User: How can a nanobody grip a site where greasy side chains lie among charged ones, covering the former without stranding the latter away from water? The target is a DUF6950 domain-containing protein from unclassified Caudoviricetes.

Target sequence: MNYINILEKYNFQELEYGKNDCNIQFLECFEPNIYKEILGRYKTELGGARKAKQLCGYMSIKELVLDNPNIYKPIDVNFVRYGDFFVNNHHIAICLGDKTFAYVDGHFRVVDTKIFTDDVKFKPYRKDI

Starting nanobody: QVQLVESGGGSVQAGGSLRLSCAASGYTDKIYIMGWFRQAPGKEREGVAALNTRDGSTYYADSVKGRFTVSLDNAKNTVYLQMNSLKPEDTALYYCAAGPYPTRPPLSRALYYYWGQGTQVTVSA

This is the structural model for those sequences.
């Protein structure tokens, strides 16, 4: 899977719920069928949670990841690699190797992965399927 | 990768029966649900029936309850759809699908990762 190609359109873009937010980016990379059904269908964070609950039974990506350990495995921060992702209570960041795609200072862009591996609030996962 | 191959489609008169088969191959150890979807011309693909591969629970669209039965042969990794009392409204391309999410809306197409090519069912009046 070429996550760099998928994420390129979001680079240096501002947040727009339902079109360009970390949930939409995650879904395009990891759950494209959910992405296709939900893209453009909400305009607020609460509206997104409501639509996701209706479509797939989960209100957030964090809930989806935590409830499905058969699909999404926790990863030791020392072994994080391209295609892994970080989750905290509010945000998702997608690991592209030594750089990670994330929301920083009002825009989505790449930053050093070490920012996330050094932050205990961000937990790394890998899709294993 | 999982590959799904449907068979058993065909033409039948109203009131007749057909049995669809879907053989799954590849890395099936992460498949927790298998289901049948259908798409009539000009309509959205809709869920028909699904089966949880771990506990055997089955789910049906209201339009087919009492007429269709989904079942699984674990030894062959094959799911079946027995369709009885067929109606012209059942005419559609029938797809087998499989996915890893056993506990969320079992007939939501967004939760299925793997899809077959489809088999045509035609029910004449």
């Amino acid at each position: 899977m070429n996550y760099i190609n998928i994420l390129e359109k979001y680079n240096f873009q501002e947040l727009e719920y339902g079109k360009n937010d970390c949930n939409i980016q995650f879904l395009e990379c990891f759950e494209p069928n959910i992405y296709k059904e939900i893209l453009g269908r909400y305009k607020t964070e609460l509206g997104g949670a409501r639509k996701a609950k209706q479509l797939c039974g989960y209100m957030s990506i964090k809930e989806l990841v935590l409830d499905n350990p058969n699909i999404y495995k926790p990863i030791d921060v020392n072994f994080v690699r391209y295609g892994d992702f970080f989750v905290n209570n509010h945000h998702i960041a997608i690991c592209l190797g030594d750089k990670t795609f994330a929301y920083v200072d009002g825009h989505f862009r790449v930053v050093d992965t070490k920012i996330f591996t050094d932050d205990v609030k961000f937990k790394p996962y890998r899709k294993d399927i | 990768q999982v590959q799904l191959v449907e068979s058993g489609g065909g033409s039948v008169q109203a009131g007749g029966s057909l049995r669809l088969s879907c053989a799954a191959s590849g890395y099936t150890d992460k498949i927790y649900i298998m289901g049948w979807f259908r798409q009539a011309p000009g309509k959205e693909r809709e869920g028909v029936a699904a089966l949880n591969t771990r506990d055997g629970s089955t789910y049906y669209a209201d339009s087919v309850k009492g007429r269709f039965t989904v079942s699984l042969d674990n030894a062959k990794n094959t799911v079946y759809l027995q369709m009885n009392s067929l109606k012209p409204e059942d005419t559609a391309l029938y797809y087998c699908a499989a996915g890893p999410y056993p506990t969320r809306p079992p007939l939501s197409r967004a939760l299925y990762y793997y899809w077959g090519q489809g088999t045509q069912v035609t029910v004449s009046a």

Model: It has to match leucines, isoleucines and a cysteine while accommodating nearby acids and lysines. All structures and binding effects here are computed predictions, not experimental observations. Numbering is sequential along each chain, with no antibody scheme.

User: What does p.Ser108Glu/p.Tyr112Gly do?

Model: In CDR3, Ser108 hydrogen-bonds to the backbone of target Leu55, and Tyr112's backbone bonds to target Asn33. The modelled interaction gets much weaker than the starting design's, with no reliable pose. Glycine may loosen the loop, and glutamate may suit the nonpolar surroundings poorly.

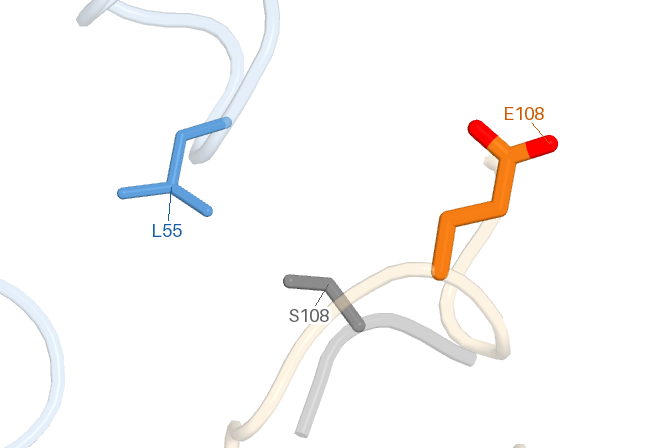
Here p.Ser108Glu is overlaid on the earlier pose near target Leu55, with the old side chain gray, the new orange and target residues blue. Throughout, dashed lines are the polar contacts of just the one model drawn; a bond that most other predictions lack is treated as absent in the text.

User: And p.Tyr101Leu/p.Ala110Pro?

Model: CDR3's Tyr101 hydrogen-bonds to target Glu31 and lies against Leu64, Asn68 and Ile71; binder Ala110 meets target Ile34 and Leu55. The pair is predicted to be strongly deleterious. Placement is uncertain, but proline could distort the backbone.

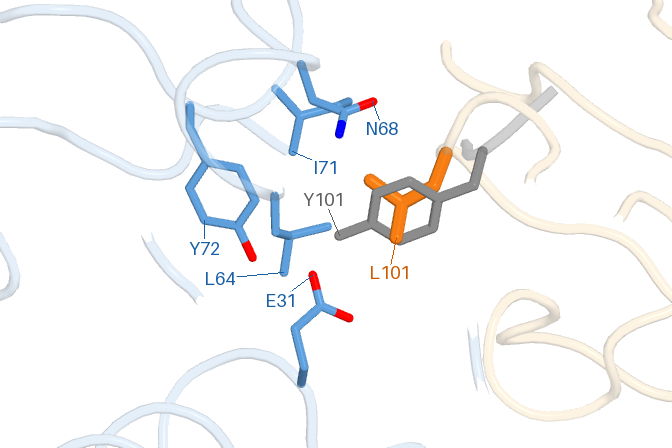
The change p.Tyr101Leu is shown with target Glu31, Leu64, Asn68 and Ile71.

User: What about p.Tyr101Phe/p.Arg104Tyr?

Model: Tyr101 bonds to target Glu31, while CDR3's Arg104 contacts target Gly57 and Tyr58 and forms a salt bridge with Asp67. This variant is inferior by the score. Its pose is unsettled; losing both polar groups may contribute.

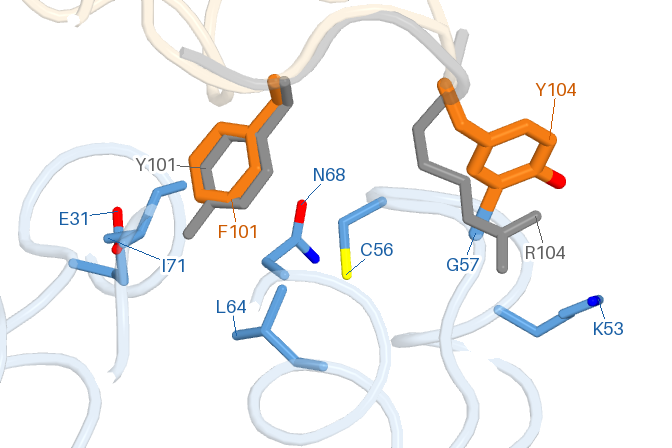
Target Glu31, Cys56, Gly57 and Leu64 accompany p.Tyr101Phe/p.Arg104Tyr.

User: How does p.Tyr32Asn/p.Pro105Ile/p.Arg109Tyr/p.Ala110Ser fare?

Model: CDR1's Tyr32 rests on target Asn70. In CDR3, Pro105 touches target Cys56, Arg109 pairs with target Glu37, and Ala110 meets target Ile34 and Leu55. The modelled interaction weakens. New contacts are unclear, though serine's hydroxyl may be unwelcome on those greasy residues.

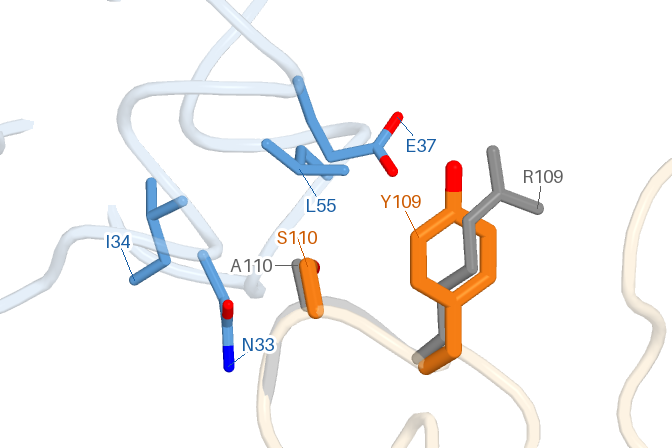
Overlaid on the earlier pose, p.Arg109Tyr/p.Ala110Ser appears with target Asn33, Ile34, Glu37 and Leu55.

User: What happens with p.Lys30Asp/p.Pro100Phe/p.Arg104Thr/p.Tyr112Asp?

Model: CDR1's Lys30 pairs with target Asp128, and CDR3's Pro100 sits against target Ile71 and Ile129. Arg104 and Tyr112 engage target Asp67 and Asn33, respectively. Predicted binding is far weaker, without a dependable pose. Removing two positive charges and adding two negative ones could repel the site's acids.

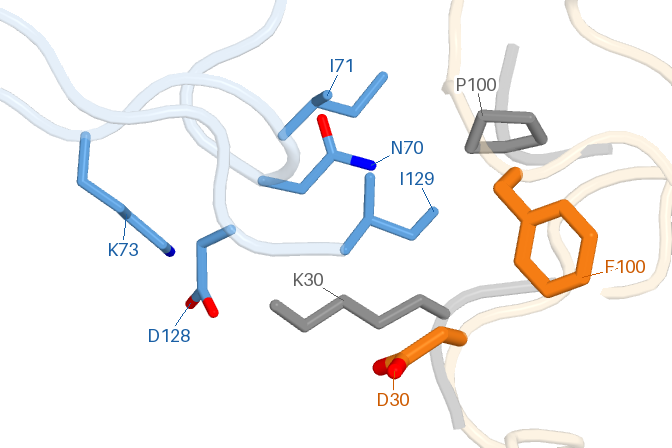
On the earlier pose, p.Lys30Asp/p.Pro100Phe is drawn with target Ile71, Lys73, Asp128 and Ile129.

User: And p.Tyr101Trp/p.Arg104Glu/p.Arg109Lys/p.Tyr112Thr?

Model: The old residues bond to target Glu31, Asp67, Glu37 and Asn33, in that order. By the score, the variant is greatly inferior. Its geometry is unresolved, but tryptophan may crowd its neighbours, and glutamate may repel target Asp67.

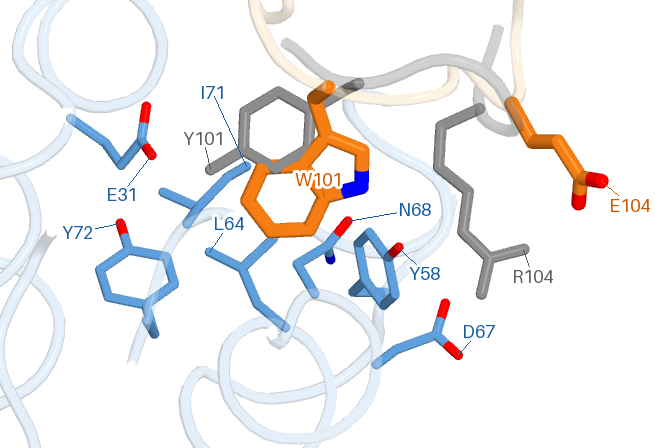
Target Glu31, Tyr58, Leu64 and Asp67 frame p.Tyr101Trp/p.Arg104Glu, superimposed on the earlier pose.

User: What comes of p.Leu111Asp/p.Tyr113Val?

Model: CDR3's Leu111 covers target Cys56, and Tyr113 hydrogen-bonds to target Glu31 and Lys127 while touching Ile129. The changes are predicted to be highly deleterious. No trustworthy arrangement emerges; plausibly, aspartate is costly to bury and valine cannot replace tyrosine's reach or hydroxyl.

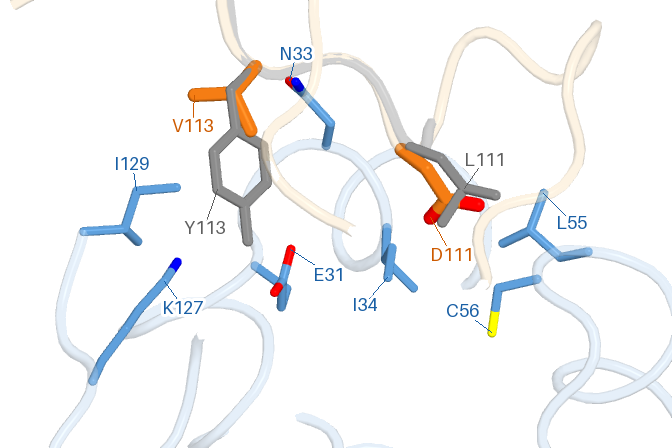
The earlier pose carries p.Leu111Asp/p.Tyr113Val, with target Glu31, Ile34, Cys56 and Lys127.

User: How about p.Tyr101Phe/p.Leu111Phe?

Model: Tyr101 bonds to target Glu31, and Leu111 contacts target Cys56. The modelled interaction becomes much weaker. The pose is doubtful, but both replacements are hydrophobic, suggesting that greasiness alone is insufficient.

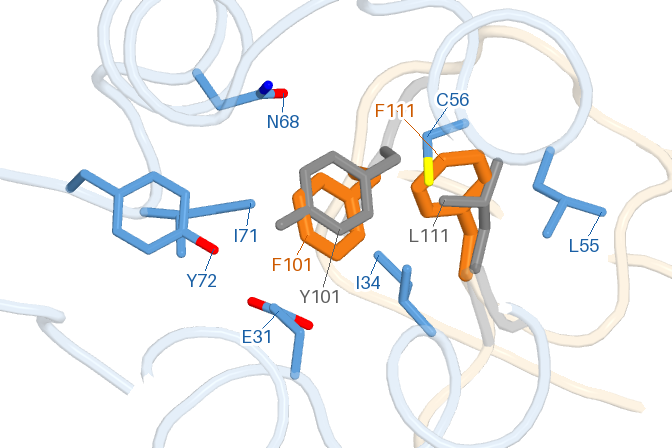
The changes p.Tyr101Phe/p.Leu111Phe appear with target Glu31, Ile34, Cys56 and Ile71.

User: And p.Tyr32Phe/p.Tyr101Phe/p.Tyr112Phe/p.Tyr113Phe?

Model: Tyr32 touches target Asn70, Tyr112's backbone bonds to target Asn33, and the other two tyrosines bond to target Glu31. This variant is far inferior by the score and cannot be placed reliably. Only hydroxyls are removed, so at least one probably matters.

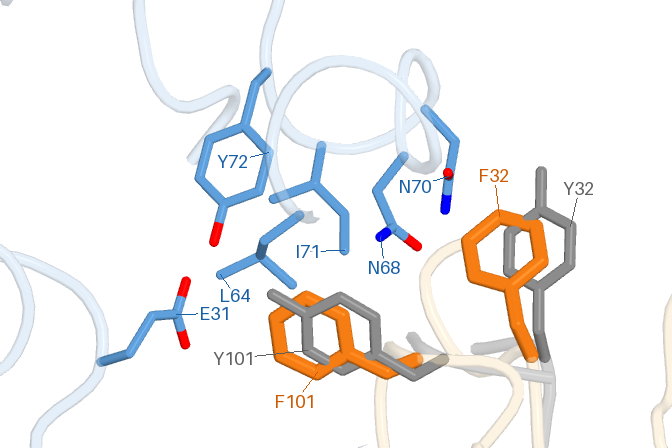
Target Glu31, Asn68, Asn70 and Ile71 are drawn around p.Tyr32Phe/p.Tyr101Phe.

User: What does p.Tyr101Asn/p.Thr103Val give?

Model: Tyr101's contacts include target Leu64 and Ile71, whereas CDR3's Thr103 only grazes target Tyr58. Modelled binding weakens sharply, so the starting design remains the current lead. With no clear pose, one guess is that asparagine is too short and polar for this patch.

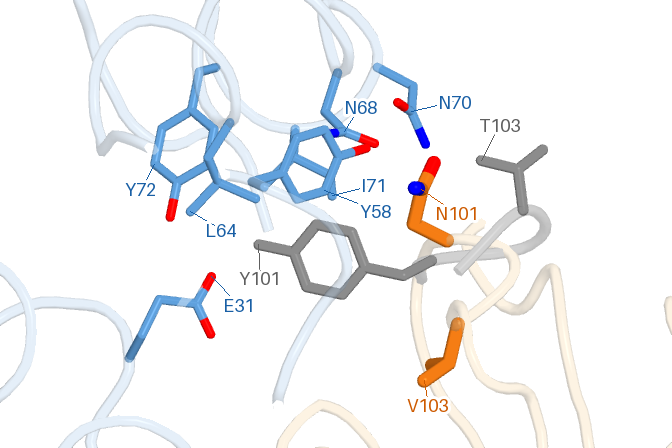
Laid onto the earlier pose, p.Tyr101Asn/p.Thr103Val is shown with target Glu31, Tyr58, Leu64 and Ile71.

User: What about p.Tyr101Met/p.Pro102Ile?

Model: Tyr101 spans target Glu31, Leu64, Asn68 and Ile71; its CDR3 neighbour Pro102 has no lasting contact. The pair is predicted to be beneficial, and this variant becomes the current lead. Met101 lies against target Asn68 and Ile71, and Ile102 brushes target Tyr58 and Asn68. Elsewhere, Pro100's backbone bonds to target Asn70, Ala110 reaches target Glu37, and Leu111 reaches target Ile34. A flexible methionine and release of proline's constraint may let the loop settle, offsetting the lost bond to target Glu31.

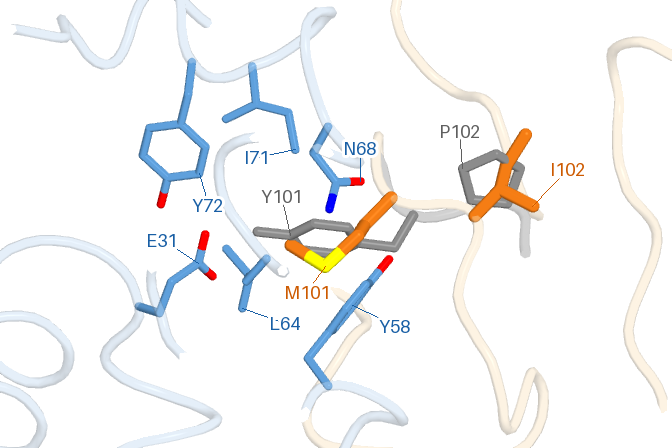
Target Glu31, Tyr58, Asn68 and Ile71 surround p.Tyr101Met/p.Pro102Ile.

User: How does p.Gly99Thr/p.Ser108Met fare?

Model: CDR3's Gly99 has no regular target partner, and Ser108 bonds to the backbone of target Leu55. The modelled interaction gets stronger, and both changes carry forward. Thr99 still lacks a partner, while Met108 rests on target Cys56 and Gly57. Ile102's backbone bonds to target Asn68, and Arg104 recovers its original salt bridge to target Asp67. Binder Pro105 and Ala110 lose contact with target Cys56 and Leu55, respectively. Methionine's nonpolar reach may repay the lost hydrogen bond, though threonine could also help by stiffening the loop.

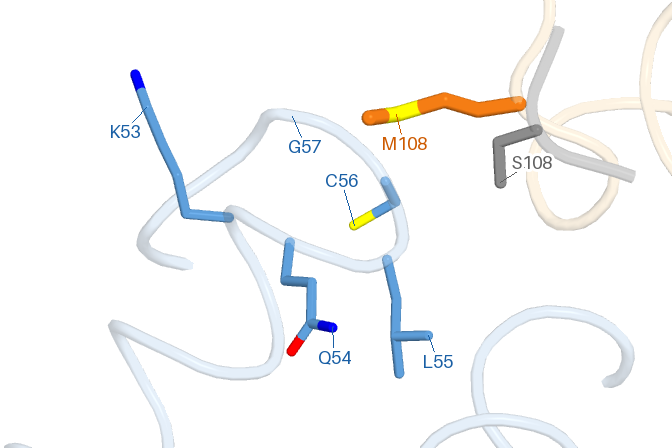
The change p.Ser108Met is drawn with target Gln54, Leu55, Cys56 and Gly57.

User: And p.Met101Phe/p.Pro105Arg/p.Leu111His/p.Tyr112Val?

Model: Met101 now touches target Ile71, Pro105 has no persistent contact, Leu111 covers target Ile34 and Cys56, and Tyr112's backbone bonds to target Asn33. The variant is greatly inferior to the current lead by the score. Its placement is unreliable; histidine may be too polar for leucine's niche.

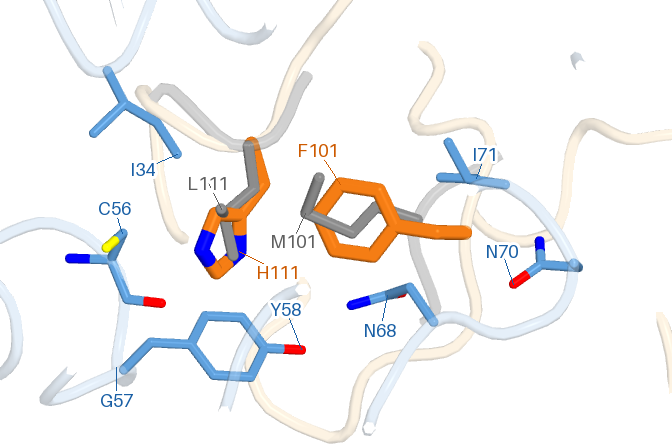
Superimposed on the earlier pose, p.Met101Phe/p.Leu111His appears with target Ile34, Cys56, Asn68 and Ile71.

User: What happens with p.Tyr32Lys/p.Tyr112Ser?

Model: Tyr32 skims target Asn70, and Tyr112 holds target Asn33 through its backbone. The prediction is strongly deleterious, with no settled pose. Those contacts hardly explain it, since serine offers the same backbone; perhaps the ring supports the loop's shape.

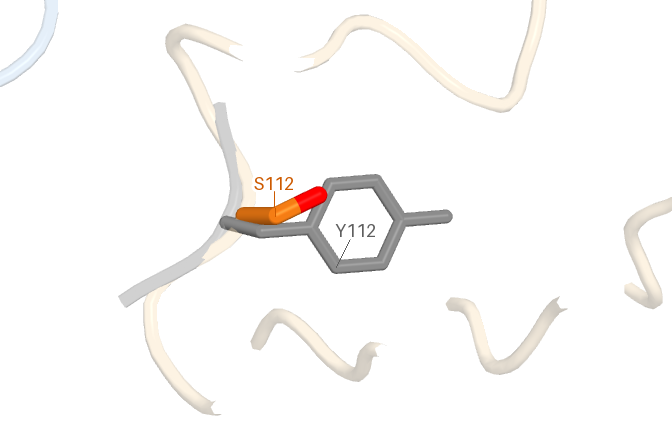
The change p.Tyr112Ser is shown with no target residue near enough to draw.

User: What does p.Pro105Ala/p.Arg109His/p.Ala110Val/p.Leu111Val do?

Model: Pro105 lacks a steady partner, and Arg109 pairs with target Glu37. Ala110 touches target Ile34 and Glu37; Leu111 touches target Ile34 and Cys56. Superior by the score, this variant becomes the current lead. Val110 nestles against target Asn33, Ile34, Glu37 and Leu55. Ala105 and Val111 meet target Cys56, while His109 only grazes target Glu37. Thr103 gains a bond to target Cys56's backbone, and Tyr113 reaches target Ile71. Binder Pro100, Arg104 and Met108 lose their respective links to target Asn70, Asp67 and Cys56. Closer packing may outweigh the lost salt bridges, though no single change can take the credit.

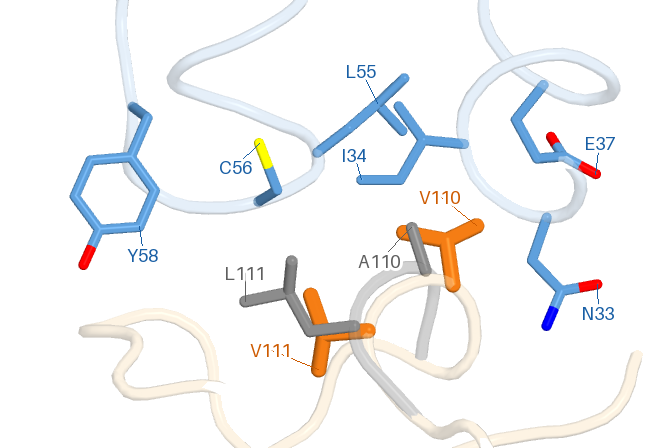
Target Asn33, Ile34, Glu37, Leu55 and Cys56 accompany p.Ala110Val/p.Leu111Val.

User: How about p.Lys30Ser/p.Ile33Tyr?

Model: In CDR1, Lys30 leans on target Ile129, near the like-charged target Lys73, and binder Ile33 makes no lasting contact. The modelled interaction gets much weaker. Neither new residue engages the target steadily, and the pose differs. Lost packing or a reshaped CDR1 may outweigh any relief of repulsion.

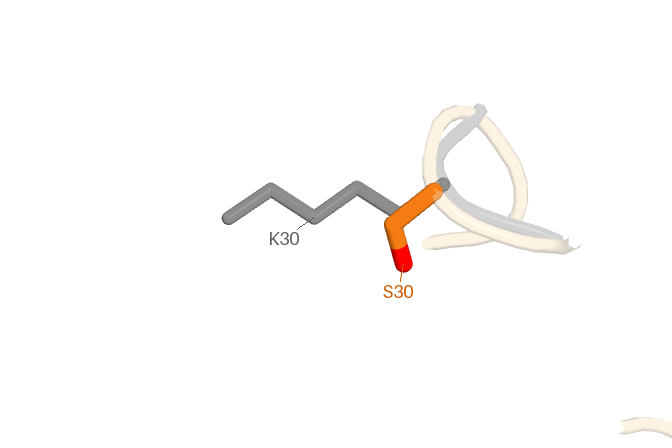
The old binder is laid onto the new pose to show p.Lys30Ser, with no target residue within drawing range.

User: And p.Tyr32Arg/p.Tyr113Gly?

Model: Tyr32 now has no consistent contact, while Tyr113 bonds to target Glu31 and Lys127 and lies against Ile71. The changes are predicted to be severely deleterious. Arg32 merely brushes target Asn70, as Gly113 does target Asn33. Met101 picks up target Glu31 and Arg104 engages target Cys56 and Gly57, but Lys30 leaves target Ile129 and Tyr112 loses target Asn33. Removing the ring at 113 probably costs an anchor, though arginine may contribute.

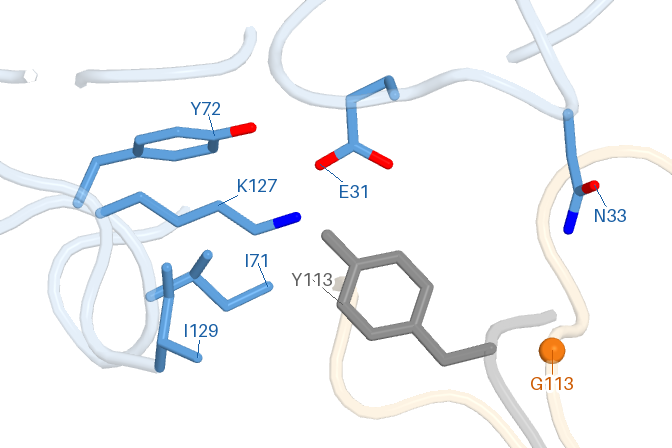
The change p.Tyr113Gly appears with target Glu31, Asn33, Ile71 and Lys127.

User: Which design comes out best overall?

Model: The one carrying p.Gly99Thr/p.Tyr101Met/p.Pro102Ile/p.Pro105Ala/p.Ser108Met/p.Arg109His/p.Ala110Val/p.Leu111Val. It is far superior to the start by the score, with a confidently predicted interface.

Final nanobody: QVQLVESGGGSVQAGGSLRLSCAASGYTDKIYIMGWFRQAPGKEREGVAALNTRDGSTYYADSVKGRFTVSLDNAKNTVYLQMNSLKPEDTALYYCAATPMITRAPLMHVVYYYWGQGTQVTVSA

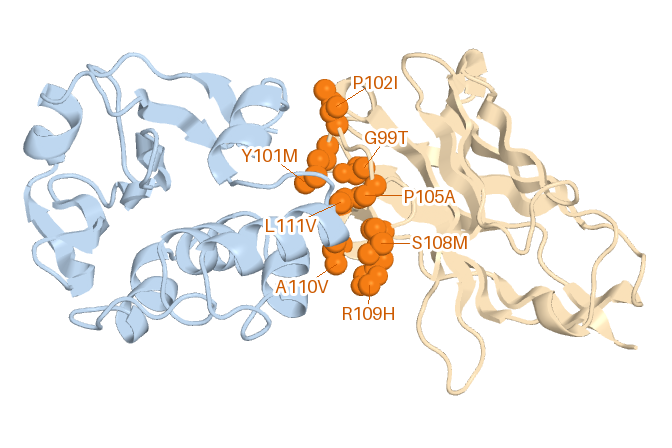
The whole final complex shows the target in pale blue, the binder in pale orange and side chains differing from the start as orange spheres.

User: So what does this target want from a binder?

Model: The predictions favor a CDR3 that combines nonpolar packing with backbone hydrogen bonds. Compact side chains at binder 105, 110 and 111, plus methionine at 108, cover the patch formed by target Ile34, Leu55 and Cys56. Flexible Met101, accompanied by Ile102, reaches target Leu64. Binder Pro100 and Lys30 rest on target Ile129, with the proline also meeting target Ile71.

For polar contacts, they favor tyrosine at binder 113, bridging target Glu31 and Lys127. Ile102's backbone bonds to target Tyr58 and Asn68, Thr103 to target Cys56's backbone, and Tyr112's backbone to target Asn33. The starting salt bridges appear dispensable.

They disfavor variants that add acidic side chains at the interface, replace binder Tyr112 or Tyr113, or put aromatic or polar residues at binder 111. Every variant combines changes, so these preferences for individual positions remain inferences.